User: What surface does this nanobody cover on its target, an MPN domain-containing protein from Gammaproteobacteria?

Target: MAFTSTQAARDWLKLKMAGLEREEFIVLYLNQQNQLIAHETLFTGTINSTEVHPREVVKRALYFNAAAVIIAHNHPSGDPTPSQADKTITLRLMQALALVDIHLLDHLVVGGMEIVSFAERGWL

Starting nanobody: QVQLVESGGGLVQAEGSLRLSCLVSGDGFIGNLLGWYRQAPGKQREFVARILTGRFIDYADSVRGRFTISKDNSKKTLYLQMGSLQPEDTAVYYCRLLAEDIYWGQGTQVTVSS

This is the structural model for those sequences.
Amino acid sequence: MAFTSTQAARDWLKLKMAGLEREEFIVLYLNQQNQLIAHETLFTGTINSTEVHPREVVKRALYFNAAAVIIAHNHPSGDPTPSQADKTITLRLMQALALVDIHLLDHLVVGGMEIVSFAERGWL
Amino acid sequence: QVQLVESGGGLVQAEGSLRLSCLVSGDGFIGNLLGWYRQAPGKQREFVARILTGRFIDYADSVRGRFTISKDNSKKTLYLQMGSLQPEDTAVYYCRLLAEDIYWGQGTQVTVSS
């Protein structure tokens, strides 16, 4: 699948994550042309944002030889508003990935049929 | 206290060029994510470009190849070199600093006439 626009990634994530009853943290791995080369759910269950481990995201991004990533998680409540912890881990991930020359393009939070984009809001 | 002041906007003909500047006073210029956003009348603010280091730069698809973001750490100034300007680039352009908090400038108007 090639993501030629942010809207395509949002539509895909709505279909995949709407209605999930627990939090899932998904990483989309992209090549230099921003085409999707793989995706994984890295964390599930009662995971809070302080348990997202940058080294695991970096390890998997390198495994797929990604040039860029998009991260996403859902809020089962239906409220896509990111927590302060979500904002903090996003900046940590961006900096960790930058050290290995991988661009964190966006963080998308899915709540019901709504999505909040960190990049669109200036949070990334 | 962090303040961002944009300059360099104005009226330009289509296919023309402008260079925007953003002077950052106070702490936070070095090591943090800087960027440019724009807002046309009746539209929501949209991402244009961002820079973490000279090697980590991202552009919106609509400006890739036409705009160049850069910064000068010694002058604490962020730049946006805009080339091949089109009427749809008309907007207020905002400088943004993302550190522990988010800081926005007041904006500078860019108007591209046909």
């Amino acid at each position: 699948m090639a993501f030629t626009s942010t809207q395509a990634a949002r539509d895909w994530l709505k279909l995949k994550m709407a209605g999930l009853e627990r939090e899932e943290f998904i990483v989309l791995y992209l090549n230099q042309q921003n085409q999707l080369i793989a995706h994984e759910t890295l964390f599930t269950g009662t995971i809070n944002s302080t348990e997202v481990h940058p080294r695991e995201v970096v390890k998997r991004a390198l495994y797929f030889n990604a040039a860029a990533v998009i991260i996403a998680h859902n809020h089962p409540s239906g409220d896509p508003t990111p927590s302060q912890a979500d904002k903090t881990i996003t900046l940590r991930l961006m900096q960790a990935l930058a050290l290995v020359d991988i661009h964190l393009l966006d963080h998308l939070v899915v709540g019901g049929m709504e999505i909040v984009s960190f990049a669109e809001r200036g949070w990334l | 206290q962090v303040q961002l002041v944009e300059s360099g906007g104005g009226l330009v003909q289509a296919e023309g060029s402008l260079r925007l500047s953003c002077l950052v006073s106070g702490d936070g210029f070095i090591g943090n994510l800087l960027g440019w956003y724009r807002q046309a009348p009746g539209k929501q603010r949209e991402f244009v470009a961002r820079i973490l280091t000279g090697r980590f730069i991202d552009y919106a698809d609509s400006v890739r190849g036409r705009f160049t973001i850069s910064k000068d750490n010694s002058k604490k100034t962020l730049y946006l070199q805009m080339g091949s300007l089109q009427p749809e680039d008309t907007a207020v352009y905002y400088c943004r600093l993302l550190a522990e908090d988010i800081y926005w400038g007041q904006g500078t108007q860019v108007t591209v006439s046909s």

Advisor: It covers parts of two helices and nearby loops, including the target's C-terminal tail. Every structure and effect on binding here is computed, not measured. Numbering runs sequentially along each chain, not by an antibody scheme.

User: Is binding better after I57→L/A99→G, or not?

Advisor: Not. It's predicted to be far worse. Binder I57 in CDR2 only grazes target H103, as A99 in CDR3 does target L91, yet the variant cannot be placed reliably. Such light contacts don't explain the loss.

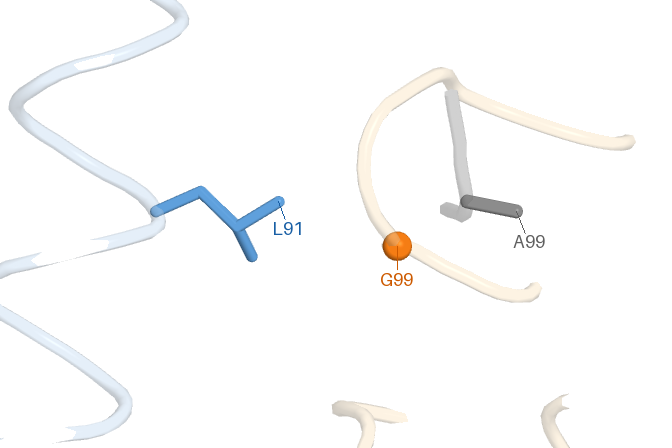
A99→G beside target L91, with the old side chain gray, the new one orange and the target blue. Only one of the repeated predictions is pictured each time, with dashes for its possible hydrogen bonds; the description keeps to bonds found in a majority of the models.

User: What's your verdict on D58→H: a help, a hindrance, or neither?

Advisor: A large hindrance, as modelled. Binder D58 in CDR2 hydrogen-bonds to target H103, and with histidine no dependable complex emerges. Histidine may be a poorer partner for H103 than the carboxylate is.

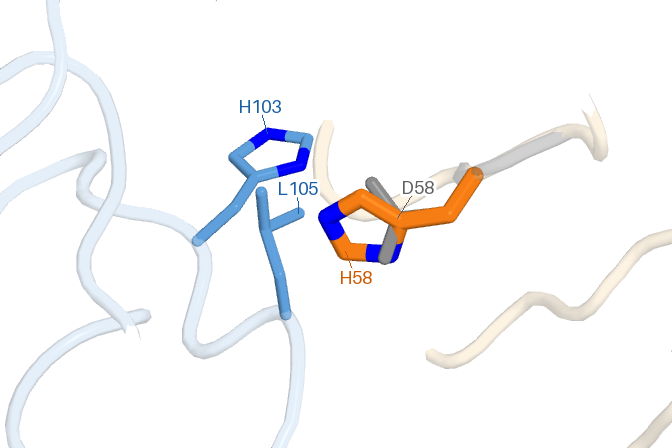
D58→H overlaid on the parent's pose, with target H103 and L105.

User: Is D101→R/I102→S an improvement over the parent sequence?

Advisor: No, it's a big predicted setback. In CDR3, binder D101 has no lasting contact, while binder I102 rests against target G122. The variant's placement is uncertain, and either the charge reversal or the lost hydrophobic contact could be responsible.

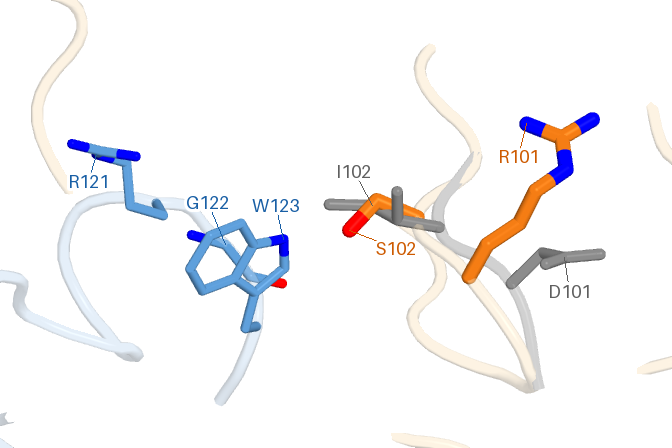
D101→R/I102→S overlaid on the parent's pose, with target R121, G122 and W123.

User: Does D58→Y make binding better, or not?

Advisor: Better, yes, by prediction. Binder Y58 trades the hydrogen bond to target H103 for one to target N34 and lies against target L105, while binder R50 loses its bond to the target's L124 backbone. Tyrosine probably offers reach and hydrophobic surface that aspartate and histidine lack. This variant becomes the parent sequence.

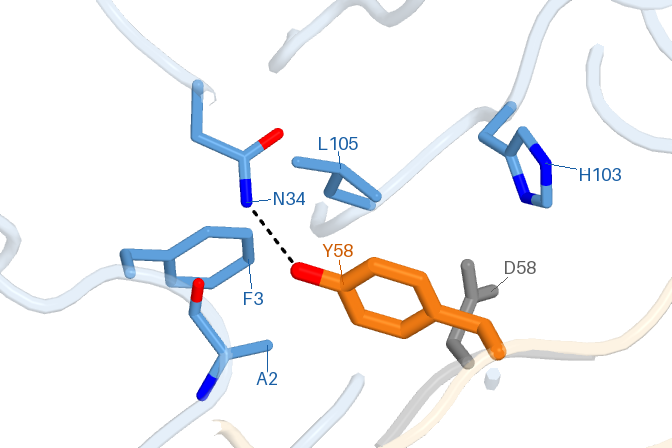
D58→Y with target N34, H103 and L105.

User: Does L33→R/L52→F help, hinder, or neither?

Advisor: It hinders predicted binding. Binder L33 in CDR1 touches target M94 and L124, but arginine keeps only M94. In CDR2, F52 meets M94 as leucine does. Elsewhere, binder Y37 gains contact with target E120, but the binder's G31 backbone loses a hydrogen bond to target Q95, and binder L98 and W104 lose target L91 and G122, respectively. A charge may suit this greasy patch poorly, though neither mutation is isolated.

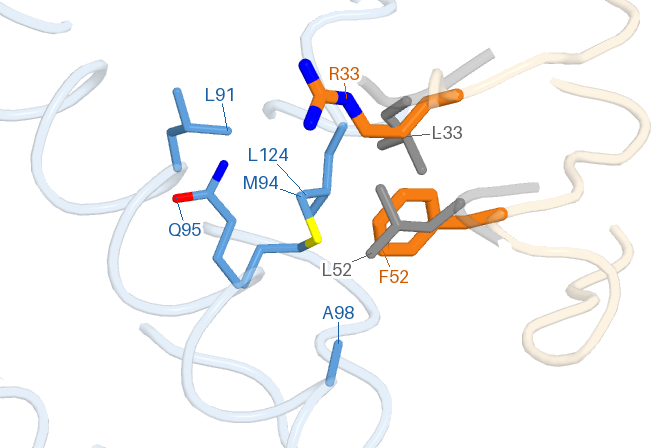
L33→R/L52→F with target L91, M94, Q95 and L124.

User: Is R50→K an improvement on the parent sequence?

Advisor: No, its computed binding is much worse. Binder R50 in CDR2 hydrogen-bonds to the backbone of target L104 and leans on target L124. Lysine still leans there, but bonds to the L124 backbone instead. Since the charge is preserved, arginine's longer reach and forked tip seem to matter.

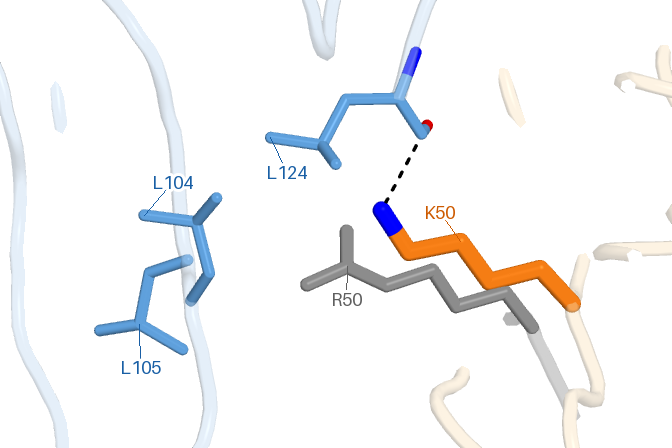
R50→K with target L104, L105 and L124.

User: Is binding better with R50→P/L52→T?

Advisor: No, it's expected to be far worse. In the parent sequence, binder R50 links target L104 and L124, and binder L52 covers target M94. The variant has no trustworthy binding position. Proline cannot donate arginine's hydrogen bond, and threonine offers less hydrophobic surface, so both may contribute.

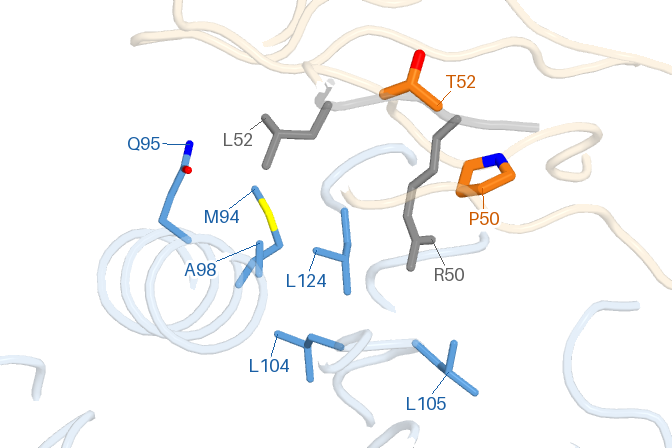
R50→P/L52→T overlaid on the parent's pose, with target M94, L104 and L124.

User: And R96→G: help, hindrance, or neither?

Advisor: A severe hindrance in the prediction. Binder R96 in CDR3 hydrogen-bonds to the backbone of target G122 and L124. Glycine has no side chain to hold that tail, which may be why the complex becomes uncertain.

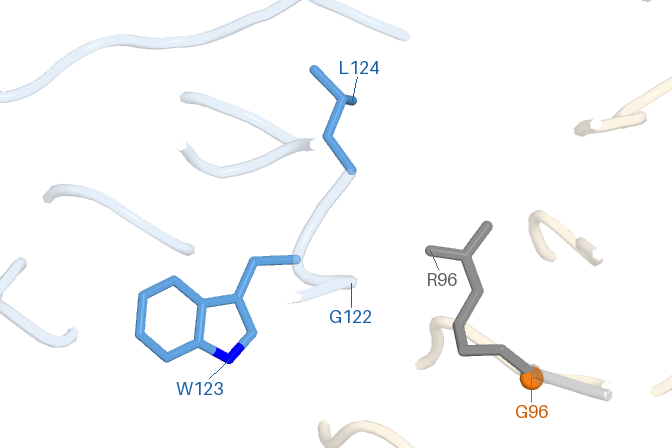
R96→G overlaid on the parent's pose, with target G122, W123 and L124.

User: Does R50→F/I102→T improve on the parent sequence?

Advisor: No, modelled binding falls sharply. Phenylalanine cannot reproduce binder R50's hydrogen bond to the target's L104 backbone, and threonine is smaller and more polar than binder I102, which sits against target G122. The new contacts are unclear, and this step doesn't separate the mutations.

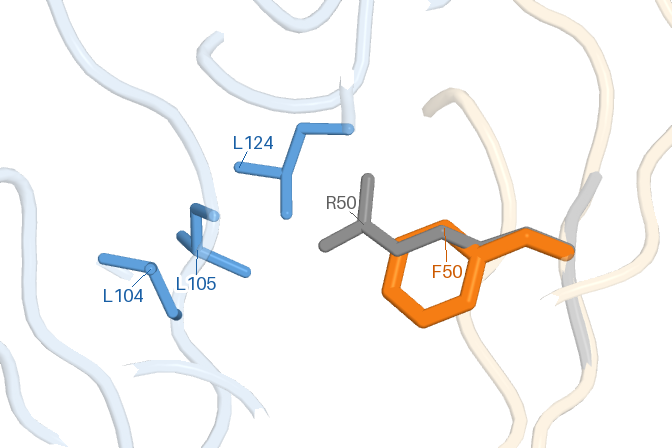
R50→F overlaid on the parent's pose, with target L104, L105 and L124.

User: Is binding better after I57→G/A99→W, or not?

Advisor: Not. The prediction is far worse. Binder I57 and A99 only brush target H103 and L91, and the variant finds no convincing fit. Glycine might loosen CDR2, or tryptophan might crowd CDR3, but the contacts don't settle it.

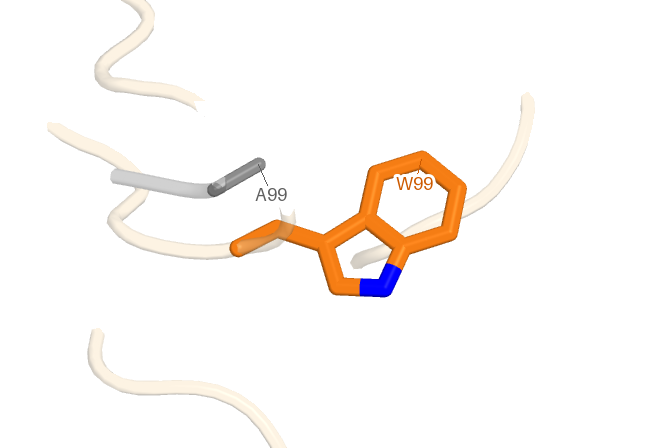
A99→W, with no target residue near enough to draw.

User: What's the verdict on G54→D/A99→M?

Advisor: A help to predicted binding. Binder position 54 in CDR2 makes no persistent contact before or after, and binder M99 only skims target L91, as alanine does. The contacts leave the gain unexplained, and neither mutation can take sole credit. Both join Y58 in the parent sequence.

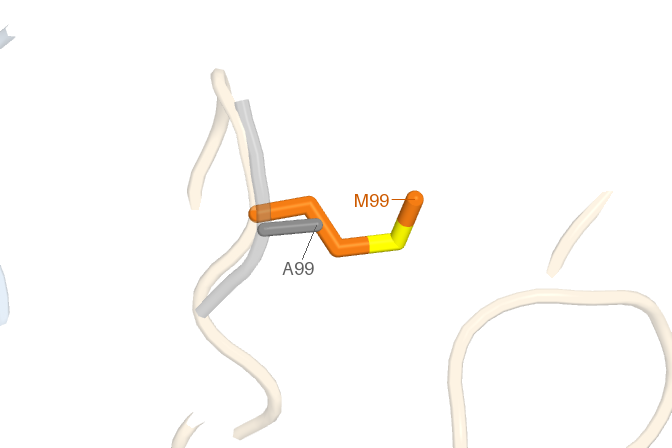
A99→M, with no target residue within drawing range.

User: Is I57→T an improvement over that parent sequence?

Advisor: No, it's predicted to be on par, so I57 stays. Either binder side chain merely grazes target H103. Threonine is branched like isoleucine and may preserve the local shape.

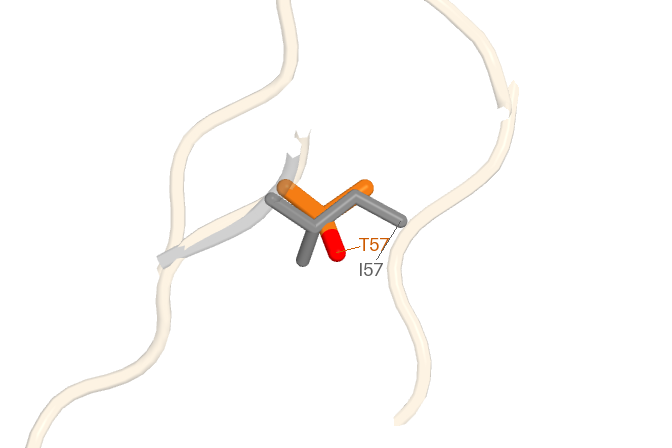
I57→T, with no target residue close enough to show.

User: Is binding better after R96→Y?

Advisor: No, it's computed to be much worse. Binder R96 bonds to the backbone of target G122 and L124, whereas the tyrosine variant has no reliable placement. With glycine also faring badly, the tail seems to need arginine's hydrogen-bond donors or positive charge, beyond mere bulk.

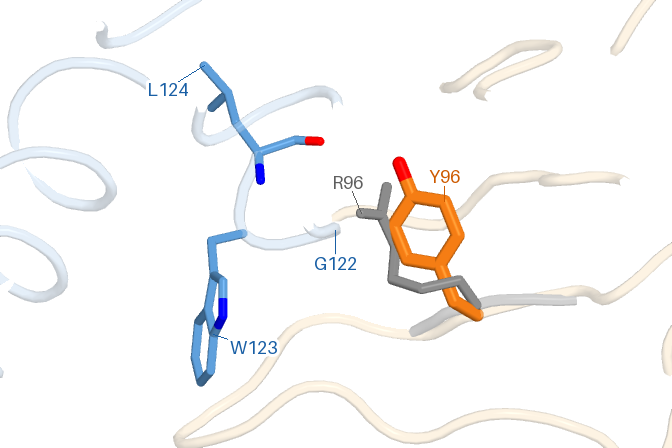
R96→Y overlaid on the parent's pose, with target G122, W123 and L124.

User: Would you call F56→Y a help, a hindrance, or neither?

Advisor: A help, as modelled. Binder F56 in CDR2 lies against target A98, D101, I102 and H103. Tyrosine nestles against target M94, A98 and H103 and hydrogen-bonds to the backbone of target I102 and L104. Its hydroxyl probably anchors a ring that already fits. Y56 enters the parent sequence.

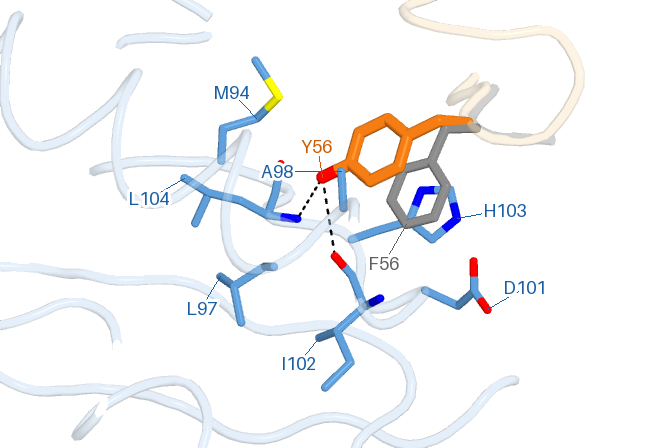
F56→Y with target M94, A98, I102, H103 and L104.

User: Is Y56→V/Y58→N an improvement?

Advisor: No, it's a long way backward in predicted binding. Binder Y56 grips the target's I102–L104 stretch, and binder Y58 covers target L105. The variant's position is unresolved, plausibly because the shorter side chains give up aromatic surface and valine has no hydroxyl.

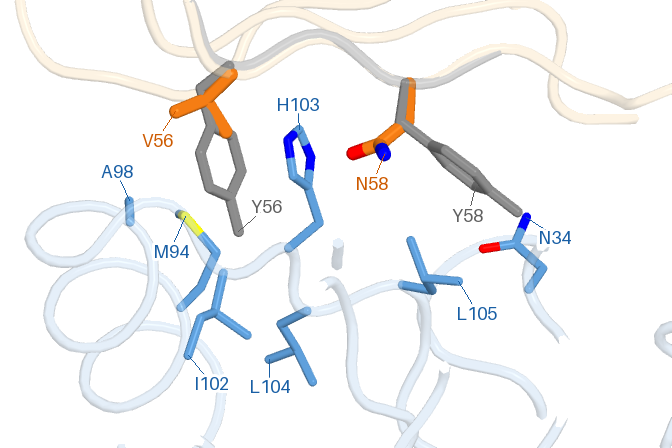
Y56→V/Y58→N overlaid on the parent's pose, with target M94, I102, H103, L104 and L105.

User: Does L98→N make binding better, or not?

Advisor: Not. It's expected to be far worse. Binder L98 in CDR3 sits among target L91, W123 and L124. Asparagine keeps L91 and hydrogen-bonds to the W123 backbone, but stops packing against W123 and L124. Binder I102 also loses target G122. The new bond apparently cannot repay the lost hydrophobic contact.

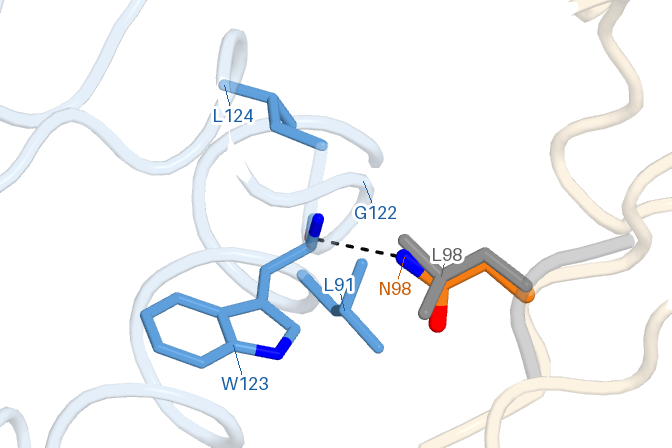
L98→N with target L91, G122, W123 and L124.

User: Your verdict on Y56→R/Y58→H?

Advisor: A major predicted hindrance. The binder's tyrosines cover target M94, A98, H103 and L105, with Y56 also bonding to the target's backbone, and their replacements yield no well-defined complex. Both can form hydrogen bonds, so tyrosine's shape and hydrophobic face probably matter at one or both sites.

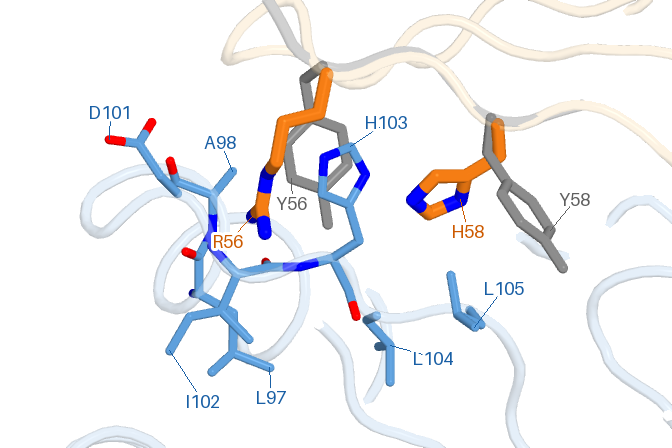
Y56→R/Y58→H overlaid on the parent's pose, with target A98, H103, L104 and L105.

User: Is D101→G/I102→S an improvement over the parent sequence?

Advisor: No, computed binding is worse. Binder D101 lightly touches target W123, while glycine makes no lasting contact. Binder I102 rests on target G122 and W123, whereas serine hydrogen-bonds to the G122 backbone. Lost packing may outweigh that bond, though glycine's flexibility could also contribute.

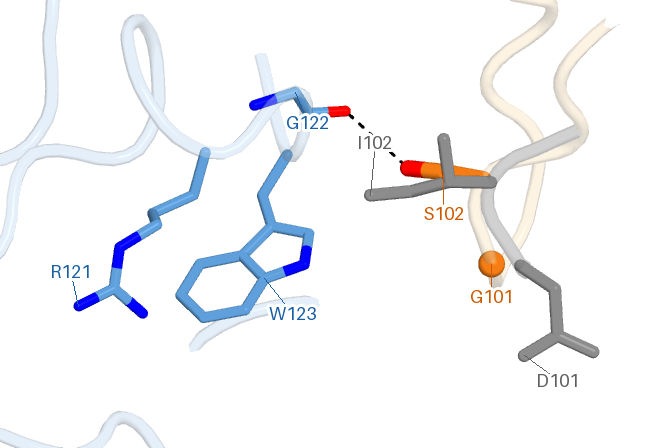
D101→G/I102→S with target R121, G122 and W123.

User: Which design comes out best, and what does this target want from a binder?

Advisor: The best carries G54→D/F56→Y/D58→Y/A99→M. It is predicted to bind far better than the start, with a confidently modelled interface.

Its sequence: QVQLVESGGGLVQAEGSLRLSCLVSGDGFIGNLLGWYRQAPGKQREFVARILTDRYIYYADSVRGRFTISKDNSKKTLYLQMGSLQPEDTAVYYCRLLMEDIYWGQGTQVTVSS

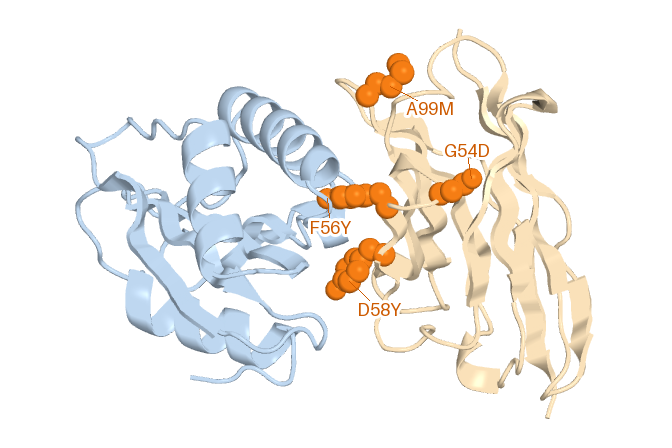
The whole final complex, with the target pale blue, the binder pale orange and the mutated side chains as orange spheres.

The predictions favor hydrogen bonds to the target's exposed loop backbone, surrounded by hydrophobic contact. On the binder, that means arginine at 50 for target L104 and L105, and arginine at 96 for target G122 and L124. They favor tyrosine at binder position 56, combining ring packing with bonds to target I102 and L104, and at 58, covering target L105.

Binder L98 supplies hydrophobic contact with target L91, W123 and L124. Nonpolar side chains also appear preferable at binder positions 33, 52 and 102, though that evidence comes from paired mutations. The binder's framework residues Y37 and W104 meet the target's tail but are never varied, and binder D54 and M99 are supported only as a pair.

The predictions argue against replacing either arginine, even with lysine at 50, exchanging the tyrosine pair for smaller or more polar residues, or trading hydrophobic packing at the target's tail for a small polar side chain.